The binder covers a surface of ribosomal RNA large subunit methyltransferase H from Kyrpidia that is formed mainly by two helices and a neighboring loop. Aromatic and aliphatic side chains lie there among charged arginines and glutamates. All structures and outcomes here are computed rather than measured, with the effect of each change inferred from how a model rates the predicted interface.

The target sequence is: MSSIQVHILAVGKLKERYWAEAAQAYLKRLSFYADVYLDEVPDQPVPKTPNPGERDGVLAAEGEALLGRIKDRDWVTALTLDGRRWTSEQFAEQWQGWMSRGAARYVFVVGGTLGLHYRVTRRADALWSLSPLTFPHQMARVIVLEQLYRAFQILRGGTYHR

The starting binder, a minibinder of 88 residues, is: GLEEFLKKLTKEQREEFIEEIEALLEELEASEDEEEKEKVKNLMFVQFILPLYRNGKLEEFAKSPLYDQFQDPNVFYSKVLKFLESFQ

A model of the two together, with the target as the first chain:
Amino acid sequence: MSSIQVHILAVGKLKERYWAEAAQAYLKRLSFYADVYLDEVPDQPVPKTPNPGERDGVLAAEGEALLGRIKDRDWVTALTLDGRRWTSEQFAEQWQGWMSRGAARYVFVVGGTLGLHYRVTRRADALWSLSPLTFPHQMARVIVLEQLYRAFQILRGGTYHR
Amino acid sequence: GLEEFLKKLTKEQREEFIEEIEALLEELEASEDEEEKEKVKNLMFVQFILPLYRNGKLEEFAKSPLYDQFQDPNVFYSKVLKFLESFQ
């Protein structure tokens, strides 16, 4: 049986050692269920007090880079503040439904400091909100990996506690 | 401190945290590789963070002075050891 292919496509690097180590640990755990990859595009410099044009310029440049990594047949879930919020059980149900679509790749997109350009969210097949509040993007990446691992555990009847 | 935020978790979540930390401590003690030891310490911090997220408490923690202190995995590890000693 073919392995599920998942990409966590994010703006910027995991610069903090503990977020990078955590991400690798969850990638190892996830390898029993799927081929999971962390893909990164360069973040753009953000001015200290960006005006709307400067903000749109950053978002557009990051968005263009993200869209260049997304293929037409990808199933894309974008992380946004205004997306759907799910419990771990509800996310597992969503994940099961998405996997049944038979996409070649399942891509989770994580924006930079200013979020995601509208062209990215417009391309997305689903919008997911981890919280109504903004997390550092490095932490968000690790939470996505953990929630994905938990979803596989729930769907397989694993012993991982909620 | 650390106990303050652990009290914000359910009983089941605190028990899970302790089980995971004890497993990581065993892995840390078995390792002779300093790089692997640092990886284990980093994982201990993540095991603290994720239940806070699930309970909607991560923002409160992220705004607290503990967040800055706990960014150093050795500081967090020291606090975990002191916490476990208080149970004896």
């Amino acid at each position: 049986m073919s392995s599920i292919q998942v990409h966590i496509l994010a703006v910027g690097k995991l610069k903090e050692r503990y977020w990078a180590e955590a991400a690798q640990a969850y990638l190892k755990r996830l390898s029993f269920y799927a081929d999971v990859y962390l893909d990164e595009v360069p973040d753009q410099p953000v001015p200290k007090t960006p005006n709307p044009g400067e903000r749109d310029g950053v978002l557009a440049a990051e968005g263009e880079a993200l869209l260049g990594r997304i293929k037409d047949r990808d199933w894309v879930t974008a992380l946004t503040l205004d997306g759907r919020r799910w419990t771990s059980e509800q996310f597992a149900e969503q994940w099961q439904g998405w996997m049944s679509r038979g996409a070649a790749r399942y891509v989770f997109v994580v924006g930079g400091t200013l979020g995601l350009h509208y062209r990215v969210t417009r391309r997305a097949d689903a919008l997911w909100s981890l919280s109504p509040l903004t997390f550092p993007h490095q932490m968000a990446r690790v939470i996505v990996l953990e929630q994905l691992y938990r979803a596989f555990q729930i769907l397989r009847g694993g012993t991982y506690h909620r | 401190g650390l106990e303050e935020f652990l009290k914000k978790l359910t009983k089941e979540q605190r028990e899970e945290f302790i089980e995971e930390i004890e497993a990581l401590l065993e892995e840390l003690e078995a390792s002779e590789d300093e790089e692997e030891k640092e990886k284990v310490k980093n994982l201990m911090f993540v095991q603290f963070i994720l239940p806070l997220y699930r309970n909607g408490k991560l923002e409160e923690f992220a705004k607290s002075p503990l967040y800055d202190q706990f960014q150093d995995p050795n500081v967090f590890y020291s606090k975990v050891l002191k916490f476990l000693e208080s149970f004896q």

The binder's third helix runs from the target's Arg17, Tyr18 and Trp19, past Ala22 and Tyr26, to Ile143, Glu146 and Arg150. Its fourth and fifth helices reach the target's Leu133, Phe135 and Met139. Every changed residue below belongs to the binder, and every contact partner to the target.

The first mutant, Pro51Ala, replaces a third-helix proline that has no steady contact with the target. Predicted affinity is higher, and this becomes the best design so far. Ala51 makes no steady contact either, although nearby Val46 now touches Tyr18 and Tyr53 loses a hydrogen bond to the Leu130 backbone. Proline cannot donate a backbone hydrogen bond, so alanine probably helps by allowing a more regular helix.

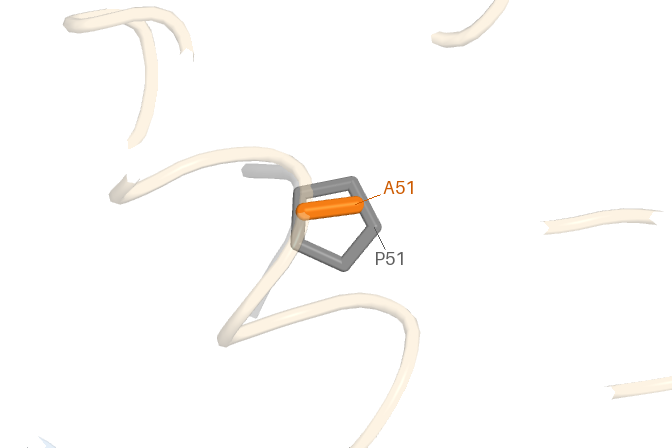
Pro51Ala has no target residue near enough to draw; close-ups show the old side chain in gray, the new one in orange and target residues in blue. Here and below, any dashes link polar atoms that lie close in one sampled model; only those that persist from model to model count as bonds in the text.

Ala62Ser changes a fourth-helix residue that also lacks a steady partner. Predicted binding is essentially unchanged, and alanine stays. Serine is scarcely larger and likewise finds nothing to hold.

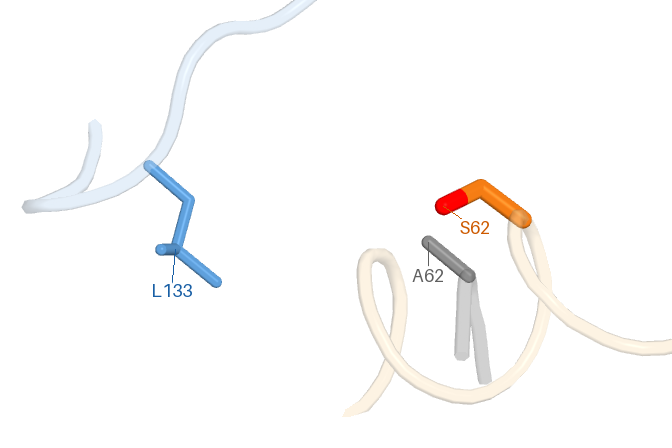
Ala62Ser is shown with the target's Leu133.

Glu16Tyr and Gln47Leu come together. Glu16, in the second helix, forms a salt bridge with Arg150, while Gln47, in the third, hydrogen-bonds to Tyr26. The mutant underperforms in silico and is set aside. Tyr16 lies against Arg162 instead, and Leu47 only grazes Tyr26. Both polar interactions are gone, and either could account for the loss.

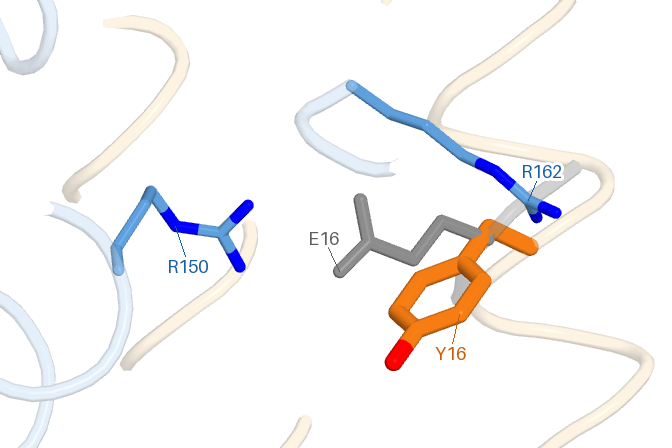
Glu16Tyr is shown with the target's Arg150 and Arg162.

Glu16Gln alone keeps the shape of the side chain that pairs with Arg150 but removes its charge. Predicted affinity is lower, so glutamate is retained. Gln16 merely brushes Arg150, Tyr160 and Arg162, which suggests that the negative charge is what makes this position useful.

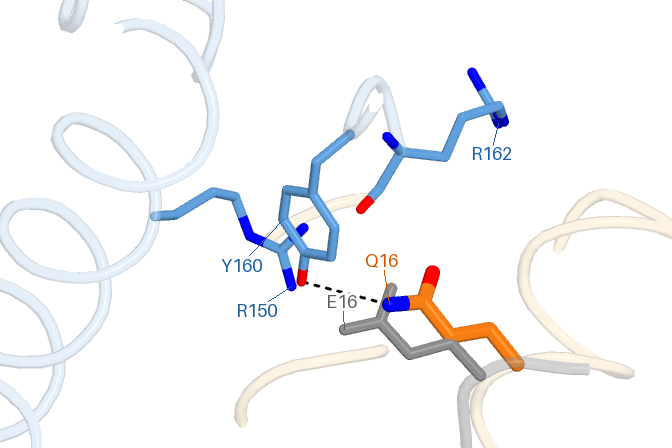
Glu16Gln is shown with the target's Arg150, Tyr160 and Arg162.

Another mutant combines Val46Ala, Arg54Met and Leu58Phe. In the third helix, Val46 touches Tyr18, Trp19 and Ala22, and Arg54 pairs with Glu146 while lying against the like-charged Arg150. Leu58, in the fourth, meets Phe135 and Met139. The result is a predicted loss, and none of the changes is kept. The binder shifts, leaving Ala46 with only Trp19, Met54 against Phe135 and Phe58 without a steady partner. Reduced nonpolar contact and lost salt bridges are both plausible causes.

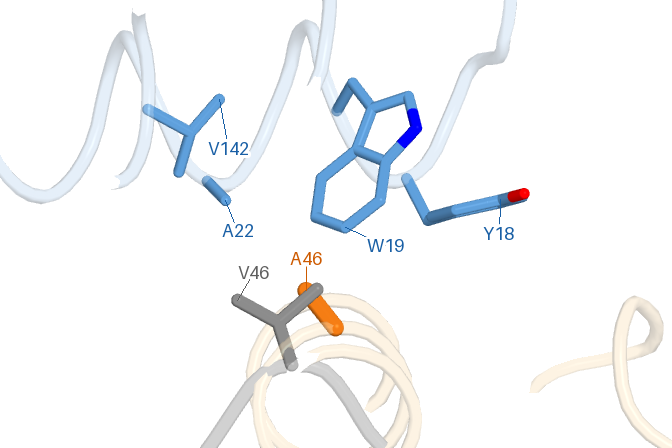
Val46Ala is shown with the target's Tyr18, Trp19, Ala22 and Val142.

Asn42Phe and Leu43Met alter neighbors in the third helix. Asn42 touches Tyr18 and hydrogen-bonds to Glu21, and Leu43 rests on Ala22. Predicted binding is much stronger, making this the best design so far. Phe42 lies against both Tyr18 and Trp19, and Met43 extends beyond Ala22 to Tyr26. Nearby, Glu38 gains a hydrogen bond to Tyr18 and Lys39 a salt bridge with Glu21. A ring and a long, flexible side chain probably cover this aromatic patch more fully, though the mutant does not separate their effects.

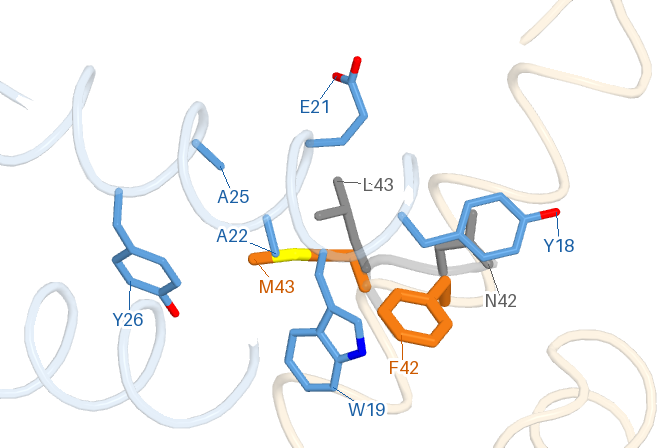
Asn42Phe and Leu43Met are shown with the target's Tyr18, Trp19, Glu21, Ala22, Ala25 and Tyr26.

Leu9Met changes a loop residue with no steady target contact. The mutant performs about the same in silico and is not adopted. Met9 makes no steady contact either, as might be expected of a conservative swap outside the interface.

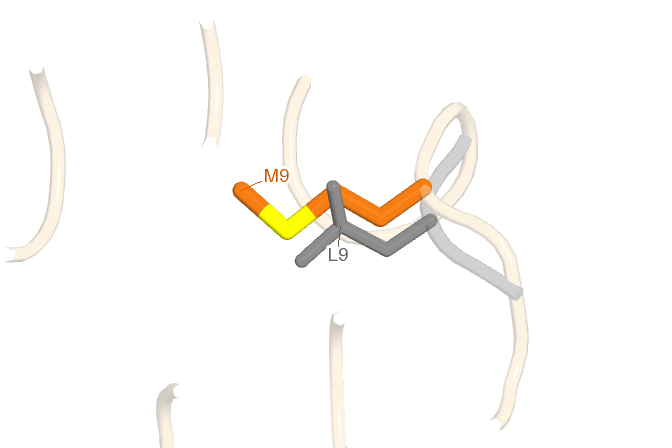
Leu9Met is shown with no target residue close enough to draw.

Lys39Ser is paired with the reversion Phe42Asn. Lys39, in the third helix, touches Tyr18 and forms the salt bridge with Glu21, while Phe42 covers Tyr18 and Trp19. Predicted affinity is far lower, and the pair is rejected. Ser39 hydrogen-bonds to Glu21, Asn42 reaches only Tyr18, and Met43 loses Tyr26. The missing ring is a likely cause, but this mutant alone cannot clear the serine.

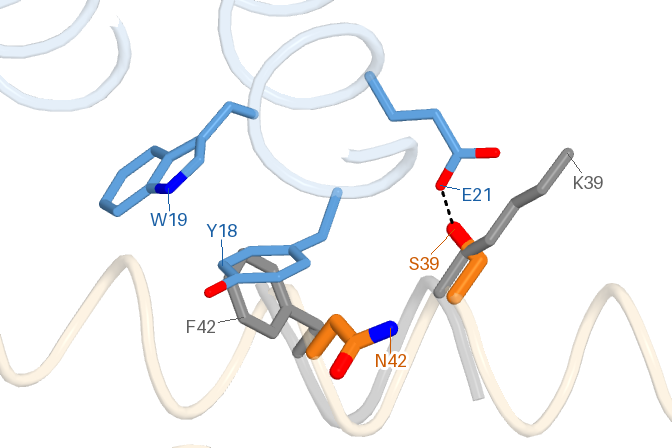
Lys39Ser and Phe42Asn are shown with the target's Tyr18, Trp19 and Glu21.

Lys39Ser appears again with Glu35Asp, which shortens a third-helix side chain that forms a salt bridge with Arg17. There is no appreciable predicted gain or loss, and the best design so far stands. Asp35 preserves the bridge, while Ser39 touches Tyr18 and hydrogen-bonds to Glu21. Since serine is tolerated here, the preceding loss points mainly to the removal of Phe42.

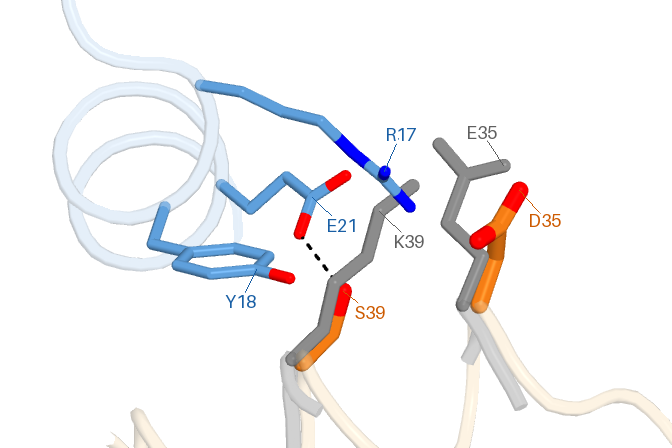
Lys39Ser and Glu35Asp are shown with the target's Arg17, Tyr18 and Glu21.

The next mutant joins Ser31Ala, Lys39Ser and Ala62Met. Lys39 contacts Tyr18 and Glu21 as before, whereas Ser31, in a loop, and Ala62 have no steady partners. It outperforms the best design so far in silico, and all three changes are carried forward. Ala31 remains out of contact, and Ser39 again touches Tyr18 and hydrogen-bonds to Glu21. Met62 reaches Phe135, Pro136 and Met139, and Tyr53 gains contact with Phe135. Methionine spans a gap that neither alanine nor serine crossed, which makes it the likeliest contributor, although it is not tested alone.

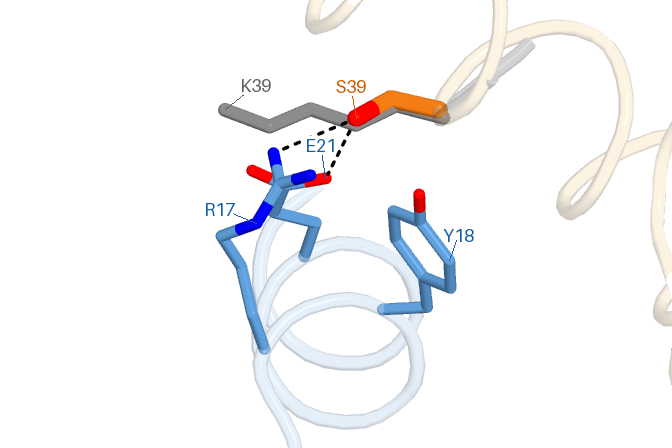
Lys39Ser is shown with the target's Arg17, Tyr18 and Glu21.

Ser39Thr and Glu59Asp are both conservative changes. Ser39 contacts Tyr18 and Glu21, and Glu59, in the fourth helix, hydrogen-bonds to Ser131 while lying along Leu133 and Phe135. Predicted binding is weaker, so neither is kept. Thr39 hydrogen-bonds to Arg17 and touches Glu21 but leaves Tyr18, and Asp59 retains only Leu133. Aspartate may be too short to reach Ser131, though threonine could share the blame.

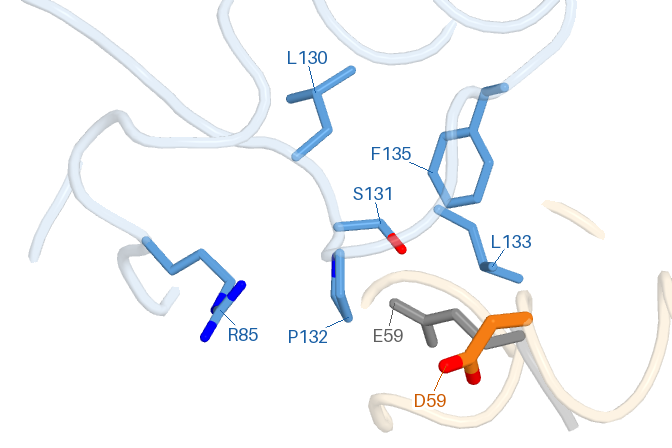
Glu59Asp is shown with the target's Arg85, Leu130, Ser131, Pro132, Leu133 and Phe135.

Glu16Asn and Tyr53Trp change the partner of Arg150 and a third-helix ring that sits among Leu130, Phe135, Ile143 and Gln147. A large predicted loss rules the mutant out. Asn16 gives up the salt bridge and hydrogen-bonds to the Arg162 backbone. Trp53 keeps the tyrosine's partners and adds a hydrogen bond to the Leu130 backbone, yet elsewhere Glu20 loses its salt bridge with Arg29 and Val46 leaves Ala22. The larger ring may unseat the helix, compounding the loss of charge at position 16.

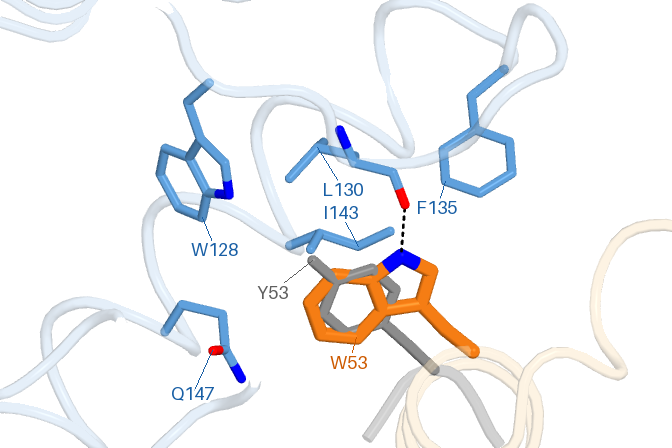
Tyr53Trp is shown with the target's Trp128, Leu130, Phe135, Ile143 and Gln147.

Leu50Val, Leu58Lys and Lys63Tyr are introduced together. Leu50, in the third helix, contacts Tyr26, Ile143 and Glu146. In the fourth, Leu58 rests on Phe135 and Lys63 skims Leu133. The mutant underperforms badly in silico and is discarded. The model cannot place the binder reliably, so contacts offer no explanation. Shortening one leucine and replacing another with a charged residue could each weaken the nonpolar center of the interface.

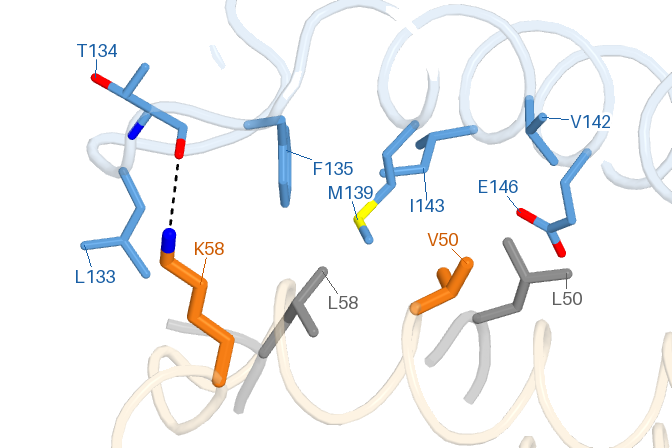
Leu50Val and Leu58Lys are shown with the target's Leu133, Thr134, Phe135, Met139, Val142, Ile143 and Glu146.

Glu16Val, Glu35Ala and Leu50Ile remove the partner of Arg150, trim a glutamate now only weakly touching Arg17, and reshape the side chain that meets Tyr26, Ile143 and Glu146. Predicted affinity falls sharply, and the changes are dropped. Val16 lies against Arg162, and Ala35 still just grazes Arg17. Ile50 loses Ile143, while Val46 comes away from Trp19 and Ala22. Like valine, isoleucine branches close to the backbone and may fit less well than leucine, but the lost salt bridge probably contributes too.

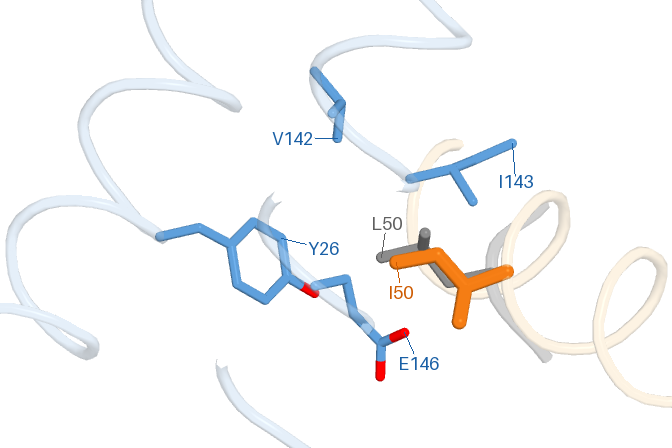
Leu50Ile is shown with the target's Tyr26, Val142, Ile143 and Glu146.

Gln47Trp and Tyr53His replace the hydrogen-bond partner of Tyr26 and the ring among Leu130, Phe135, Ile143 and Gln147. Predicted binding is far weaker, and both original residues stay. No dependable binding arrangement emerges. Tryptophan may crowd Tyr26, and the smaller, more polar histidine may fill the tyrosine's site poorly, but these remain conjectures.

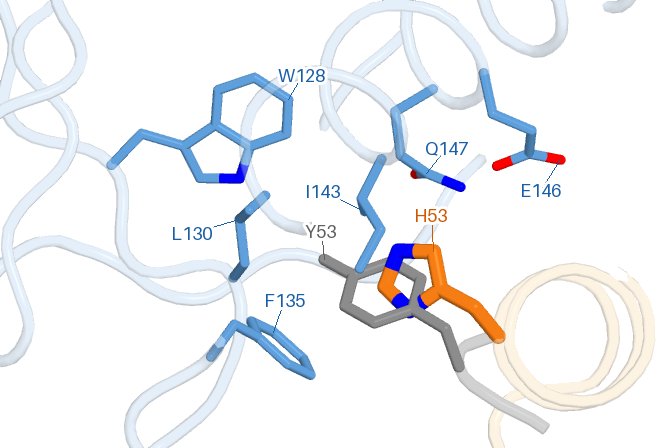
Tyr53His is shown with the target's Trp128, Leu130, Phe135, Ile143, Glu146 and Gln147.

Glu59Phe and Tyr67Leu alter the glutamate that meets Ser131, Leu133 and Phe135, and a fifth-helix tyrosine that touches Met139. This mutant has lower predicted affinity and is not retained. Phe59 contacts only Leu133, and Leu67 has no steady partner. As with Asp59, the hydrogen bond to Ser131 disappears, which hints at its value, though the lost contact with Met139 may also matter.

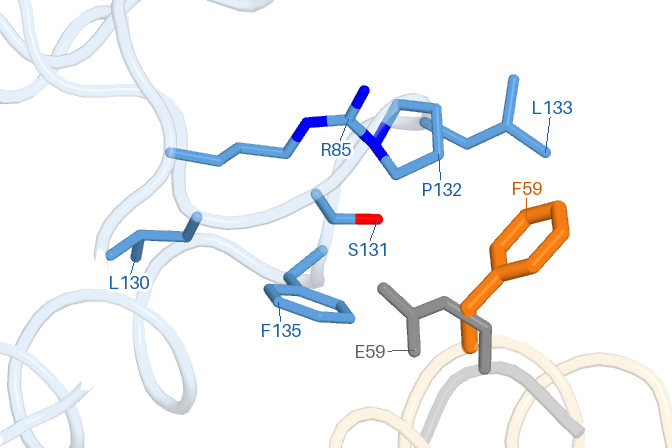
Glu59Phe is shown with the target's Arg85, Leu130, Ser131, Pro132, Leu133 and Phe135.

Glu20Gln and Val46Gln neutralize the second-helix partner of Arg29 and put a polar group where valine meets Trp19 and Ala22. The predicted loss is large, and neither change is adopted. The binder's position becomes too uncertain for contacts to be assigned. Breaking the salt bridge or forcing an amide into a nonpolar site could each be responsible.

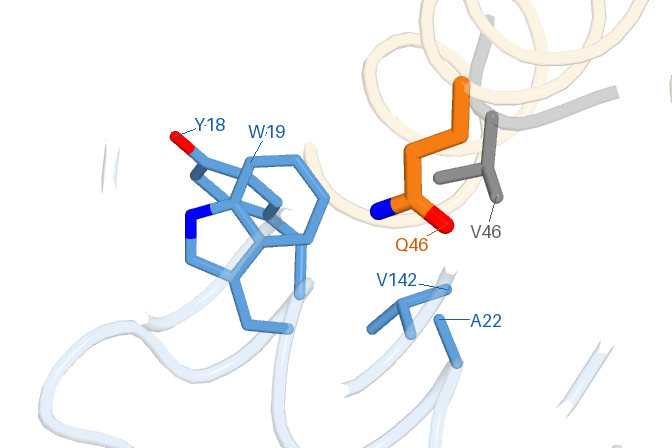
Val46Gln is shown with the target's Tyr18, Trp19, Ala22 and Val142.

The best design overall carries Ser31Ala, Lys39Ser, Asn42Phe, Leu43Met, Pro51Ala and Ala62Met. Its interface is modelled with confidence, and its predicted binding is much stronger than that of the starting design.

Its sequence is: GLEEFLKKLTKEQREEFIEEIEALLEELEAAEDEEEKESVKFMMFVQFILALYRNGKLEEFMKSPLYDQFQDPNVFYSKVLKFLESFQ

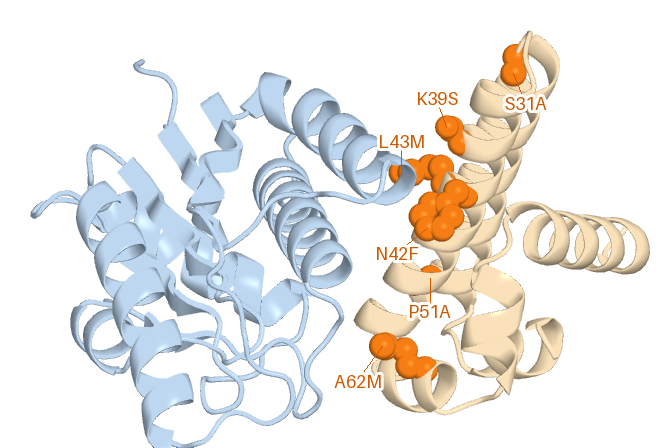
The final complex is shown with the target in pale blue, the binder in pale orange and the side chains that differ from the start as orange spheres.

The predictions favor a binder that lays a proline-free stretch of helix across this target, with well-fitted nonpolar side chains along it. Binder position 42 suits an aromatic ring against the target's Tyr18 and Trp19, accompanied by methionine at 43 reaching Tyr26. The binder's Val46, Leu50 and Tyr53 continue this strip toward the target's Ile143, while its Leu58, Met62 and Tyr67 cover the target's Phe135 and Met139.

Among polar contacts, the clearest predicted preference is for a negative charge at binder position 16, facing the target's Arg150. The predictions also favor keeping the binder's Glu20, Gln47, Arg54 and Glu59, which pair with the target's Arg29, Tyr26, Glu146 and Ser131, respectively. Binder position 39 accepts lysine or serine beside the target's Glu21. What the predictions disfavor is removing these polar partners, putting polar or charged groups at 46 or 58, branching near the backbone at 50, and resizing the ring at 53, although most of that evidence comes from mutants with several changes at once.